# Nanobody variants against a Nocardia terpenica transcriptional regulator

The starting design was a 114-residue nanobody modelled against the helices of the transcriptional regulator Rv0078-like C-terminal domain-containing protein from Nocardia terpenica. Nothing was measured in a lab: all structures and effects on binding were computed.

Target sequence: MLEMVDEQTMRAIVTRASGAGSPWEAAMTGLNAFLDRCLDPVYQQICFLDGPSALGFVQWWEHGEKHVEGVLTAVLASLREDRSIVTADVDVLGTALYGALTAAALTIARSEDQQAARDTMGRTLIELLEGLRPAVPTRRRR

Starting nanobody: QVQLVESGGGLVQAEGSLRLSCLVSGDDFDLYLLGWYRQAPGKQREFVARILMDILKTYADSVRGRFTISKDNSKKTLYLQMGSLQPEDTAVYYCRLYSSRGYWGQGTQVTVSS

Co-folded model of the target and the binder:
């Protein structure tokens, strides 16, 4: 059950993001699709409320990471290649963002006002991504 | 621990075709972001193509339209179909698994003669 729900979720996000007109638009589409998915009661219950106790923390963390890591790295690699962001290591950045997305999902699932939590988490995660942008738009060099 | 082994390189005439393979030993092959890089003598290693979930395929501009990336989940094998090969495509081709640990294969030589 957990594997199928995570796989279906990630495939849907990738499909929607693949239709975007730019890497930045793909990242925003993917982030919003994920956060909207975090409001779904079935997804919350299976993946974030029942998952940790069913698997234990380490196995639960690793299970989620293996489904999400490739998606994050693909998006971040495209963002770096078109110079929308500056980062030394896309793979390590993806691991850090997995932690942030996991914290967002848990916070939403446990909130009294889940829509407000989703909106606040969305704004904050977008601010984090904006912090990776170049200070001045980067033009192609040699 | 994941191992990547490339094969299928060789000598081919210009305008010819080759298919490269990369066998991946990891249990989560279906989920991996996988790609191809190449390094010509005296040059830096450069991106060629990557694939996620058969849905998201990305190509370097220099190979778009000539190369096709694909994979076979049942064989845990990544492919690069190279067509319309030119001498400038001569390089060692590397398979990569994108992860925080950064796994690379040892490479397979492709030589395109004029």
């Amino acid at each position: 059950m957990l594997e199928m729900v995570d796989e279906q979720t990630m495939r849907a996000i990738v499909t929607r993001a693949s239709g975007a007109g730019s890497p930045w638009e793909a990242a925003m589409t993917g982030l919003n699709a994920f956060l909207d998915r975090c409001l779904d009661p079935v997804y919350q219950q299976i993946c974030f409320l029942d998952g940790p106790s069913a698997l234990g923390f380490v196995q639960w963390w690793e299970h989620g990471e293996k489904h999400v890591e490739g998606v994050l790295t693909a998006v971040l690699a495209s963002l770096r290649e078109d110079r929308s962001i500056v980062t030394a290591d896309v793979d390590v950045l993806g691991t850090a963002l997995y932690g942030a997305l996991t914290a967002a999902a848990l916070t939403i699932a446990r909130s009294e006002d889940q829509q407000a939590a989703r909106d606040t988490m969305g704004r904050t995660l977008i601010e984090l991504l904006e912090g990776l942008r170049p200070a001045v738009p980067t033009r192609r060099r040699r | 621990q994941v191992q990547l082994v490339e094969s299928g390189g060789g000598l081919v005439q210009a305008e010819g075709s080759l298919r490269l393979s990369c066998l991946v030993s990891g249990d989560d092959f279906d989920l991996y972001l996988l790609g191809w890089y190449r390094q010509a003598p005296g040059k830096q290693r450069e991106f060629v193509a990557r694939i996620l979930m058969d849905i998201l395929k990305t190509y370097a501009d220099s190979v778009r339209g000539r190369f096709t990336i694909s994979k076979d989940n049942s064989k845990k094998t990544l492919y690069l179909q190279m067509g319309s090969l030119q001498p400038e495509d001569t390089a060692v081709y590397y398979c990569r698994l994108y992860s925080s640990r950064g796994y690379w294969g040892q490479g397979t030589q492709v030589t395109v003669s004029s």

Residues are numbered sequentially along each chain, not by an antibody scheme, and all mutations are in the nanobody.

In CDR1, Asp28 formed a salt bridge with the target's Lys66, Leu31 lay against Lys66 and His67, and Leu33 against Thr73 and Ala74. In CDR2, Arg50 bonded to the target's Ser78 and Glu81, Leu52 covered Gly70 and Val71, Met53 met Met10, Arg11 and Val14, and Ile55 also rested on Val14. In CDR3, Arg96 paired with the target's Asp91 and Tyr98 leaned on Thr73. This design served as the first lead.

## Ile55Thr

For Ile55Thr, the predicted consequence was much weaker binding. Isoleucine had rested on the target's Val14, and a smaller, more polar side chain may suit that greasy neighbour poorly. The variant could not be placed reliably, however, so the cause remained uncertain. The starting design was kept.

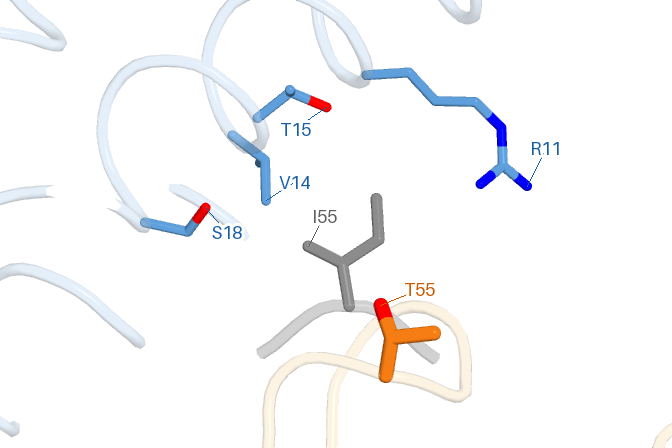
Ile55Thr near the target's Arg11, Val14, Thr15 and Ser18, with the old side chain gray, the new one orange and target residues blue. These views use one predicted model apiece and draw its polar contacts as dashes; the text counts only contacts that most of the models share.

## Leu31Phe

With Leu31Phe applied, binding was expected to go down. The ring kept leucine's contact with the target's His67 but exchanged Lys66 for Glu7, while the nanobody's Leu33 picked up Gly70. An aromatic group may be a poor match for this charged patch. The mutation was dropped.

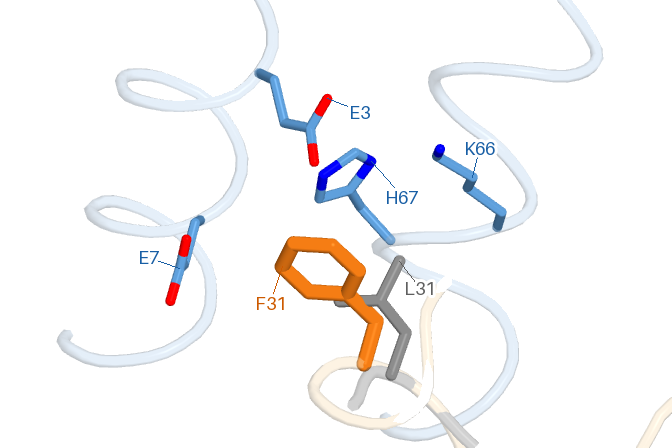
Leu31Phe with the target's Glu3, Glu7, Lys66 and His67.

## Leu31Arg and Leu33Val

Predicted affinity after Leu31Arg and Leu33Val improved. Arg31 preserved the packing against the target's Lys66 and His67 and added a hydrogen bond to the Lys66 backbone. The shorter Val33 sat on Gly70 and Val71 instead of Thr73 and Ala74; glycine has no side chain, which may let a compact residue approach the helix closely.

The nanobody's framework residues Tyr37 and Phe47 also reached the target's Glu81. In exchange, Asp28 lost its salt bridge and lay near the like-charged Glu3, Arg50 lost Ser78, and Leu52 left Gly70. This comparison could not divide the credit between the mutations. The variant became the current lead.

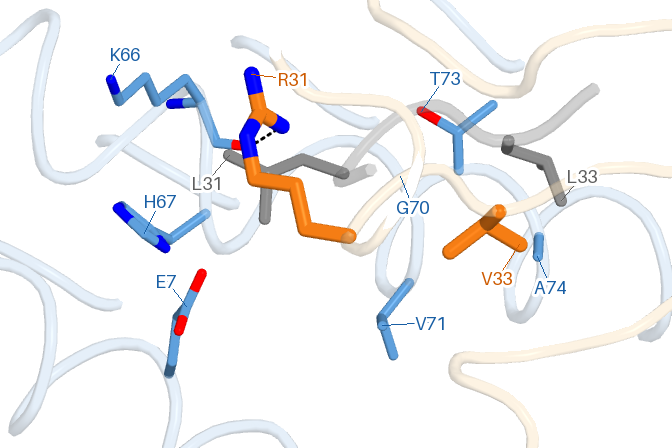
Leu31Arg and Leu33Val with the target's Lys66, His67, Gly70, Val71, Thr73 and Ala74.

## Arg31Tyr and Val33Leu

The modelled effect of Arg31Tyr with Val33Leu was strongly detrimental. Tyr31 gave up the target's Lys66, hydrogen-bonding to Glu3 and lying against Glu7 and His67. Leu33 returned to Thr73 and Ala74. Several starting contacts reappeared, including the Asp28 salt bridge, while Tyr37 lost the target's Glu81 and Leu52 lost Val14. The interface seemed to have slipped back toward its original seating, and neither mutation was kept.

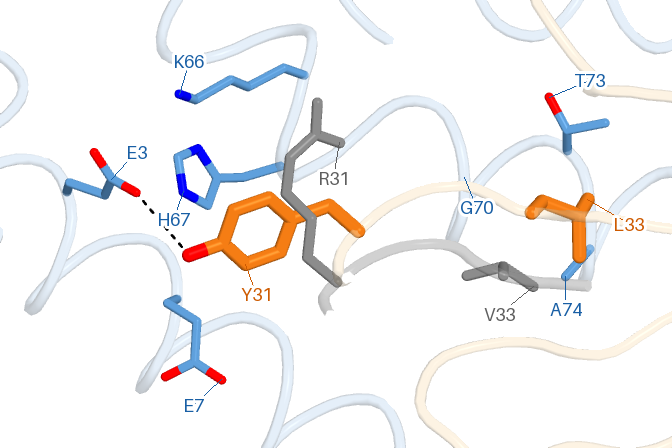
Arg31Tyr and Val33Leu with the target's Glu3, Glu7, His67, Thr73 and Ala74.

## Val33Leu

Val33Leu alone was predicted to weaken binding sharply. Valine had fitted against the target's Gly70 and Val71, whereas this variant had no dependable placement. Because Arg31 was still present, the result showed that the current lead relied on Val33, plausibly because leucine was too long for that seating. Valine stayed.

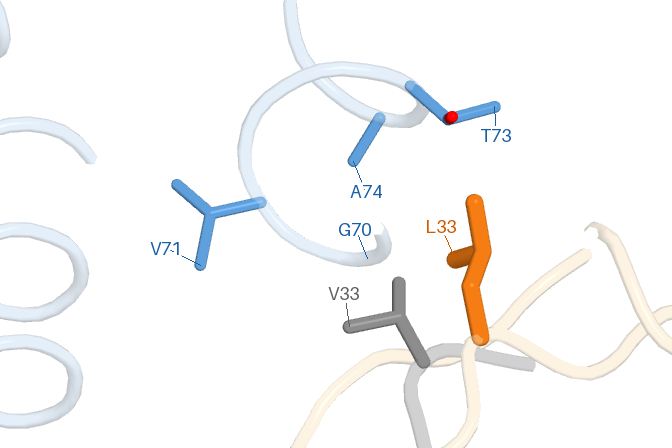
Val33Leu with the target's Gly70, Val71, Thr73 and Ala74.

## Leu56Phe

When Leu56Phe was introduced, computed binding fell. In the current lead, Leu56 touched the target's Ser18. Phenylalanine instead met Pro23, Ala26, Ala27, Val75 and Ser78, with the nanobody docked differently. The ring found a largely nonpolar patch, but apparently at the expense of a better overall arrangement, and it was not adopted.

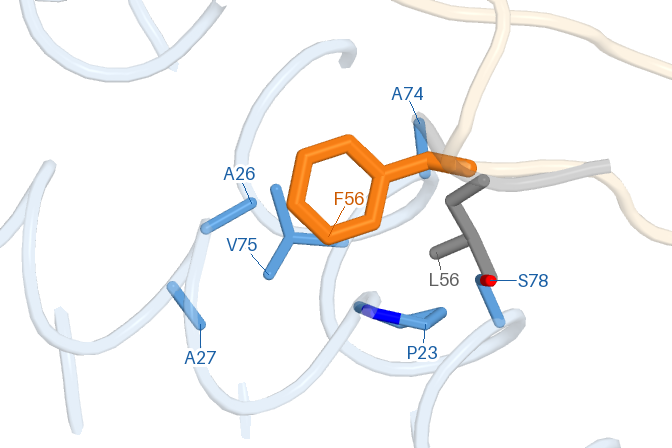
Leu56Phe with the target's Pro23, Ala26, Ala27, Val75 and Ser78, the old binder laid onto the new pose.

## Ser100Phe

Expected affinity after Ser100Phe rose. Serine had hydrogen-bonded to the target's Glu69 through both side chain and backbone. Phenylalanine kept the backbone bond and settled against the target's Glu65, Glu69, Leu72, Gly94, Thr95 and Tyr98. Burying a ring among these residues probably outweighed the lost hydroxyl bond. This variant became the current lead.

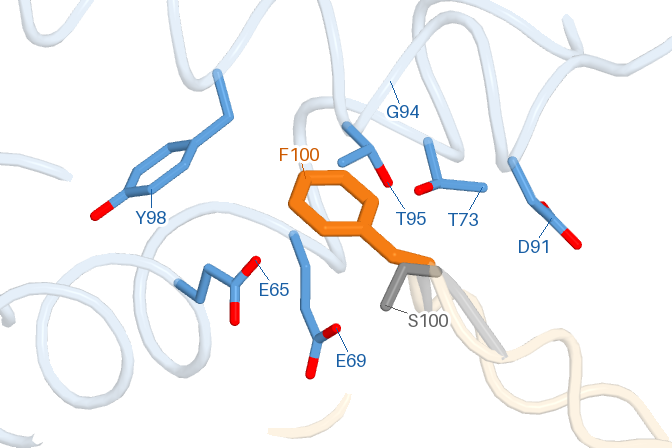
Ser100Phe with the target's Glu65, Glu69, Gly94, Thr95 and Tyr98.

## Arg31Phe and Phe100Ala

The computed effect of Arg31Phe with Phe100Ala was unfavorable. Phe31 lay against the target's Glu7, Met10 and His67, abandoning Lys66. Ala100 retained the backbone bond to Glu69 but none of the ring's packing. Both losses could have contributed, and the current lead was unchanged.

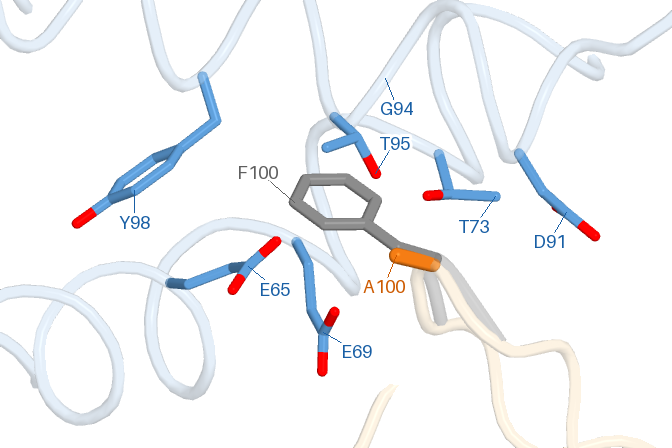
Phe100Ala with the target's Glu65, Glu69, Gly94, Thr95 and Tyr98.

## Arg31Lys

For Arg31Lys, the prediction was that binding held. Arginine had bonded to the backbone of the target's Lys66, at the price of lying near its positive charge. Lysine instead formed salt bridges with Glu3 and Glu7. The patch therefore seemed to offer a long, basic side chain two comparable sets of partners. Arg31 was retained.

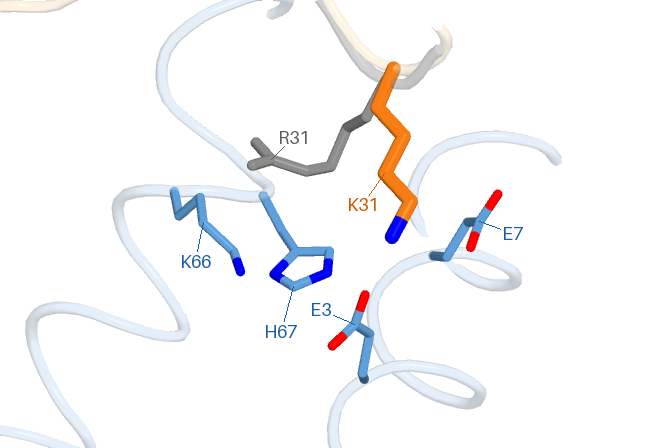
Arg31Lys with the target's Glu3, Glu7, Lys66 and His67.

## Arg96Glu and Ser99Arg

With Arg96Glu and Ser99Arg applied, binding was expected to drop steeply. Arg96 had paired with the target's Asp91, and Ser99 had sat against Glu69. Charge reversal at 96 could cause repulsion, and arginine might crowd position 99, but no trustworthy complex emerged to distinguish these possibilities. Both mutations were discarded.

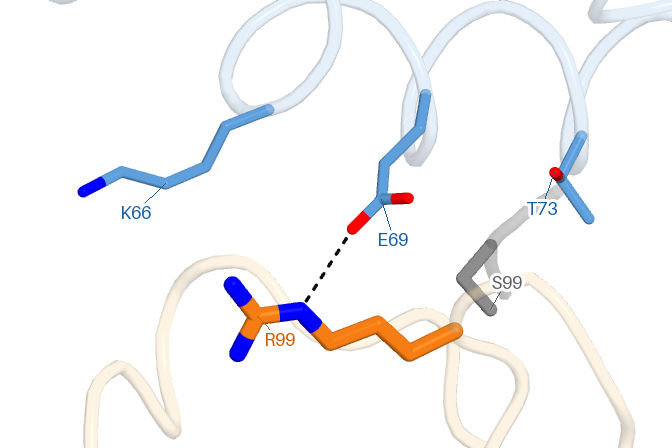
Ser99Arg with the target's Lys66, Glu69 and Thr73.

## Leu52Arg

Modelled affinity after Leu52Arg was greatly reduced. Leucine had packed against the target's Val14, while arginine only grazed Ala74 and Val75. The nanobody's Ile55 also lost Arg11 and Val14, although its Tyr98 gained Ala77. A charge probably fitted badly on this nonpolar surface and displaced the neighbouring loop. Leu52 stayed.

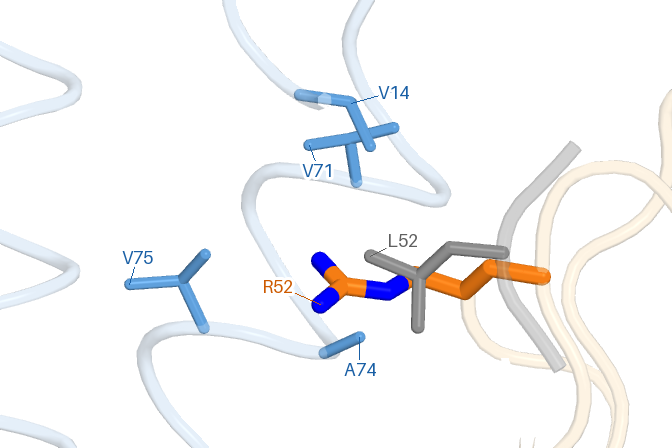
Leu52Arg with the target's Val14, Val71, Ala74 and Val75.

## Leu52Glu and Leu56Ile

The predicted effect of Leu52Glu with Leu56Ile was detrimental. Glu52 left the target's Val14 and merely brushed Val71, Ile56 shifted from Ser18 to Val14, and Ile55 again lost Arg11 and Val14. This was consistent with position 52 disfavoring either charge, though the part played by Ile56 was not isolated. Neither was carried forward.

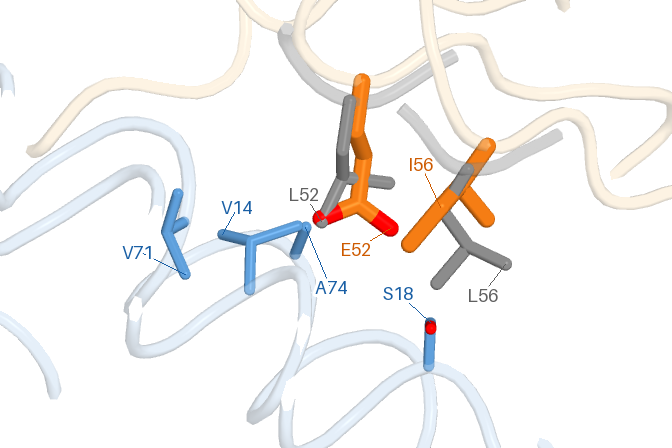
Leu52Glu and Leu56Ile with the target's Val14, Ser18, Val71 and Ala74.

## Tyr98Asn and Phe100Arg

For Tyr98Asn with Phe100Arg, the computed consequence was far weaker binding. The nanobody's Tyr98 had covered the target's Gly70, Thr73 and Ala74; asparagine replaced that packing with hydrogen bonds to Thr73 and the Gly70 backbone. Arg100 kept the backbone bond to Glu69 and formed a salt bridge with Glu65, but lacked the ring's broad contact.

Arg50 and Leu52 gained the target's Ala74, while Arg31 lost His67, Tyr37 lost Glu81 and Ser99 lost Glu69. The new polar bonds apparently could not compensate for removing both rings, and the current lead stood.

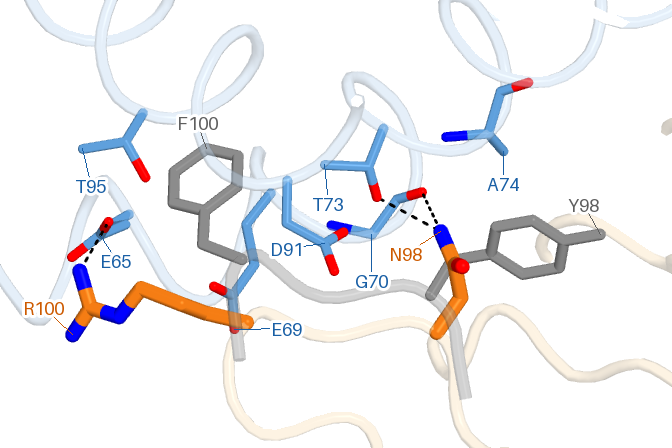
Tyr98Asn and Phe100Arg with the target's Glu65, Glu69, Gly70, Thr73 and Ala74.

## Arg31Leu and Phe100Ser

When Arg31Leu and Phe100Ser were applied, predicted binding went down markedly. The nanobody docked differently: Leu31 moved from the target's Lys66 and His67 to Arg11 and Val14, and Ser100 left the site around Glu69, scarcely reaching Glu3 and Lys66. Val33 was still present, so it evidently could not secure the arrangement alone. The variant was set aside.

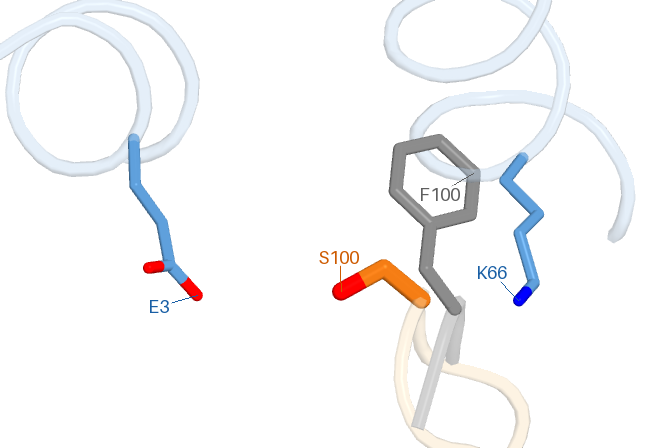
Phe100Ser with the target's Glu3 and Lys66, the old binder laid onto the new pose.

## Arg50Gly

Expected affinity after Arg50Gly was reduced. Glycine removed the salt bridge to the target's Glu81 and made no lasting contact of its own, while the nanobody's Met53 lost Met10. The missing charge pair was a likely cause, though added backbone flexibility might also have loosened CDR2. Arg50 was kept.

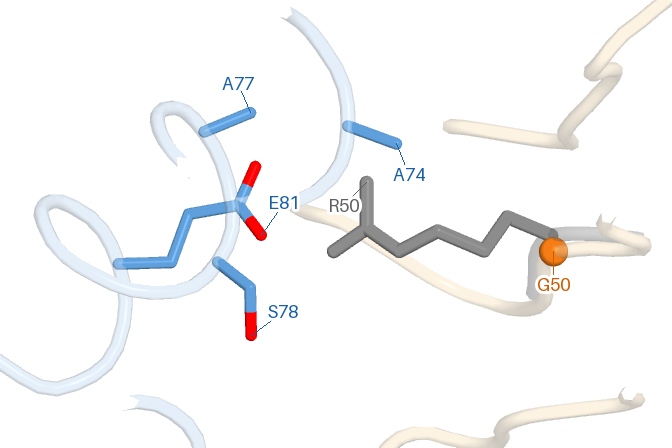
Arg50Gly with the target's Ala74, Ala77, Ser78 and Glu81.

## Ile55Tyr

For Ile55Tyr, essentially no effect on affinity was expected. Isoleucine had packed against the target's Arg11 and Val14, whereas tyrosine only skimmed Arg11 and Thr15. The nanobody's Met53 gained Val14, perhaps making up the difference. Ile55 stayed, although its contacts appeared replaceable and so did not fully explain the earlier threonine result.

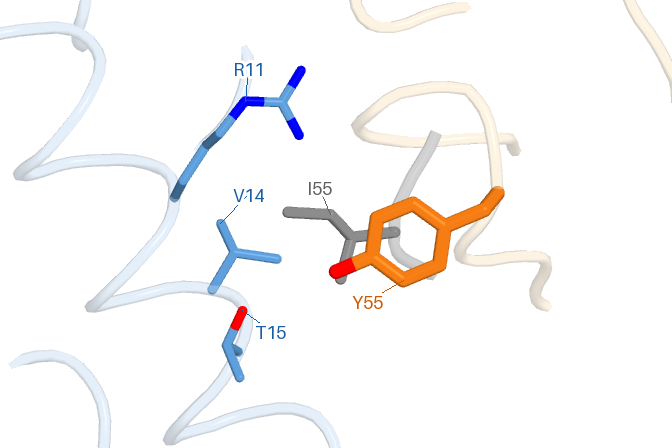
Ile55Tyr with the target's Arg11, Val14 and Thr15.

## The resulting design

The best design carried Leu31Arg, Leu33Val and Ser100Phe. It was predicted to bind far better than the starting nanobody, with a confidently modelled interface.

Final nanobody: QVQLVESGGGLVQAEGSLRLSCLVSGDDFDRYVLGWYRQAPGKQREFVARILMDILKTYADSVRGRFTISKDNSKKTLYLQMGSLQPEDTAVYYCRLYSFRGYWGQGTQVTVSS

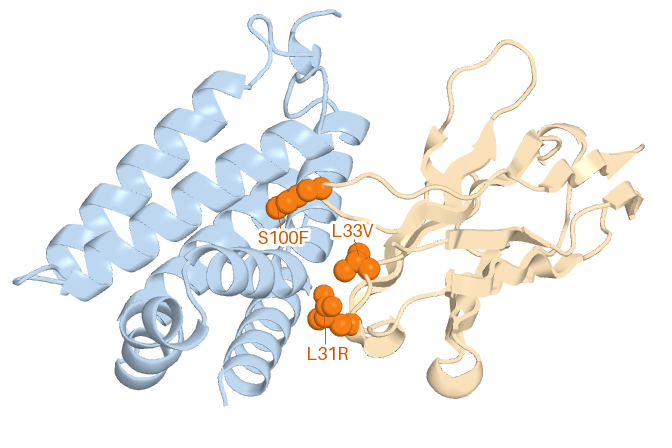
The whole final complex, with the target pale blue, the nanobody pale orange and side chains that differ from the start as orange spheres.

## What the predictions favor on this target

The predictions favored close packing along the target's helix from Glu65 to Ala74, flanked by charge pairs. The clearest preferences were a compact valine at nanobody position 33, against the target's Gly70 and Val71, and phenylalanine at 100, between Glu69, Leu72 and the Gly94 to Tyr98 stretch. Position 31 did equally well with arginine or lysine, reaching the target's Lys66 backbone or its Glu3 and Glu7.

In CDR2, the models favored nonpolar Leu52 against the target's Val14 and Arg50 paired with Glu81, while position 55 accepted isoleucine or tyrosine. The nanobody's Arg96, opposite Asp91, and Tyr98, over Gly70, Thr73 and Ala74, also looked worth preserving, although each was changed only alongside another mutation.

The predictions argued against leucine at 33, charge at 52, phenylalanine at 31 or 56, and glycine at 50. Threonine at 55 also fared badly, though it was tried only in the starting design. Variants that traded aromatic packing in CDR3 for polar bonds, or that docked the nanobody differently, were predicted to bind more weakly.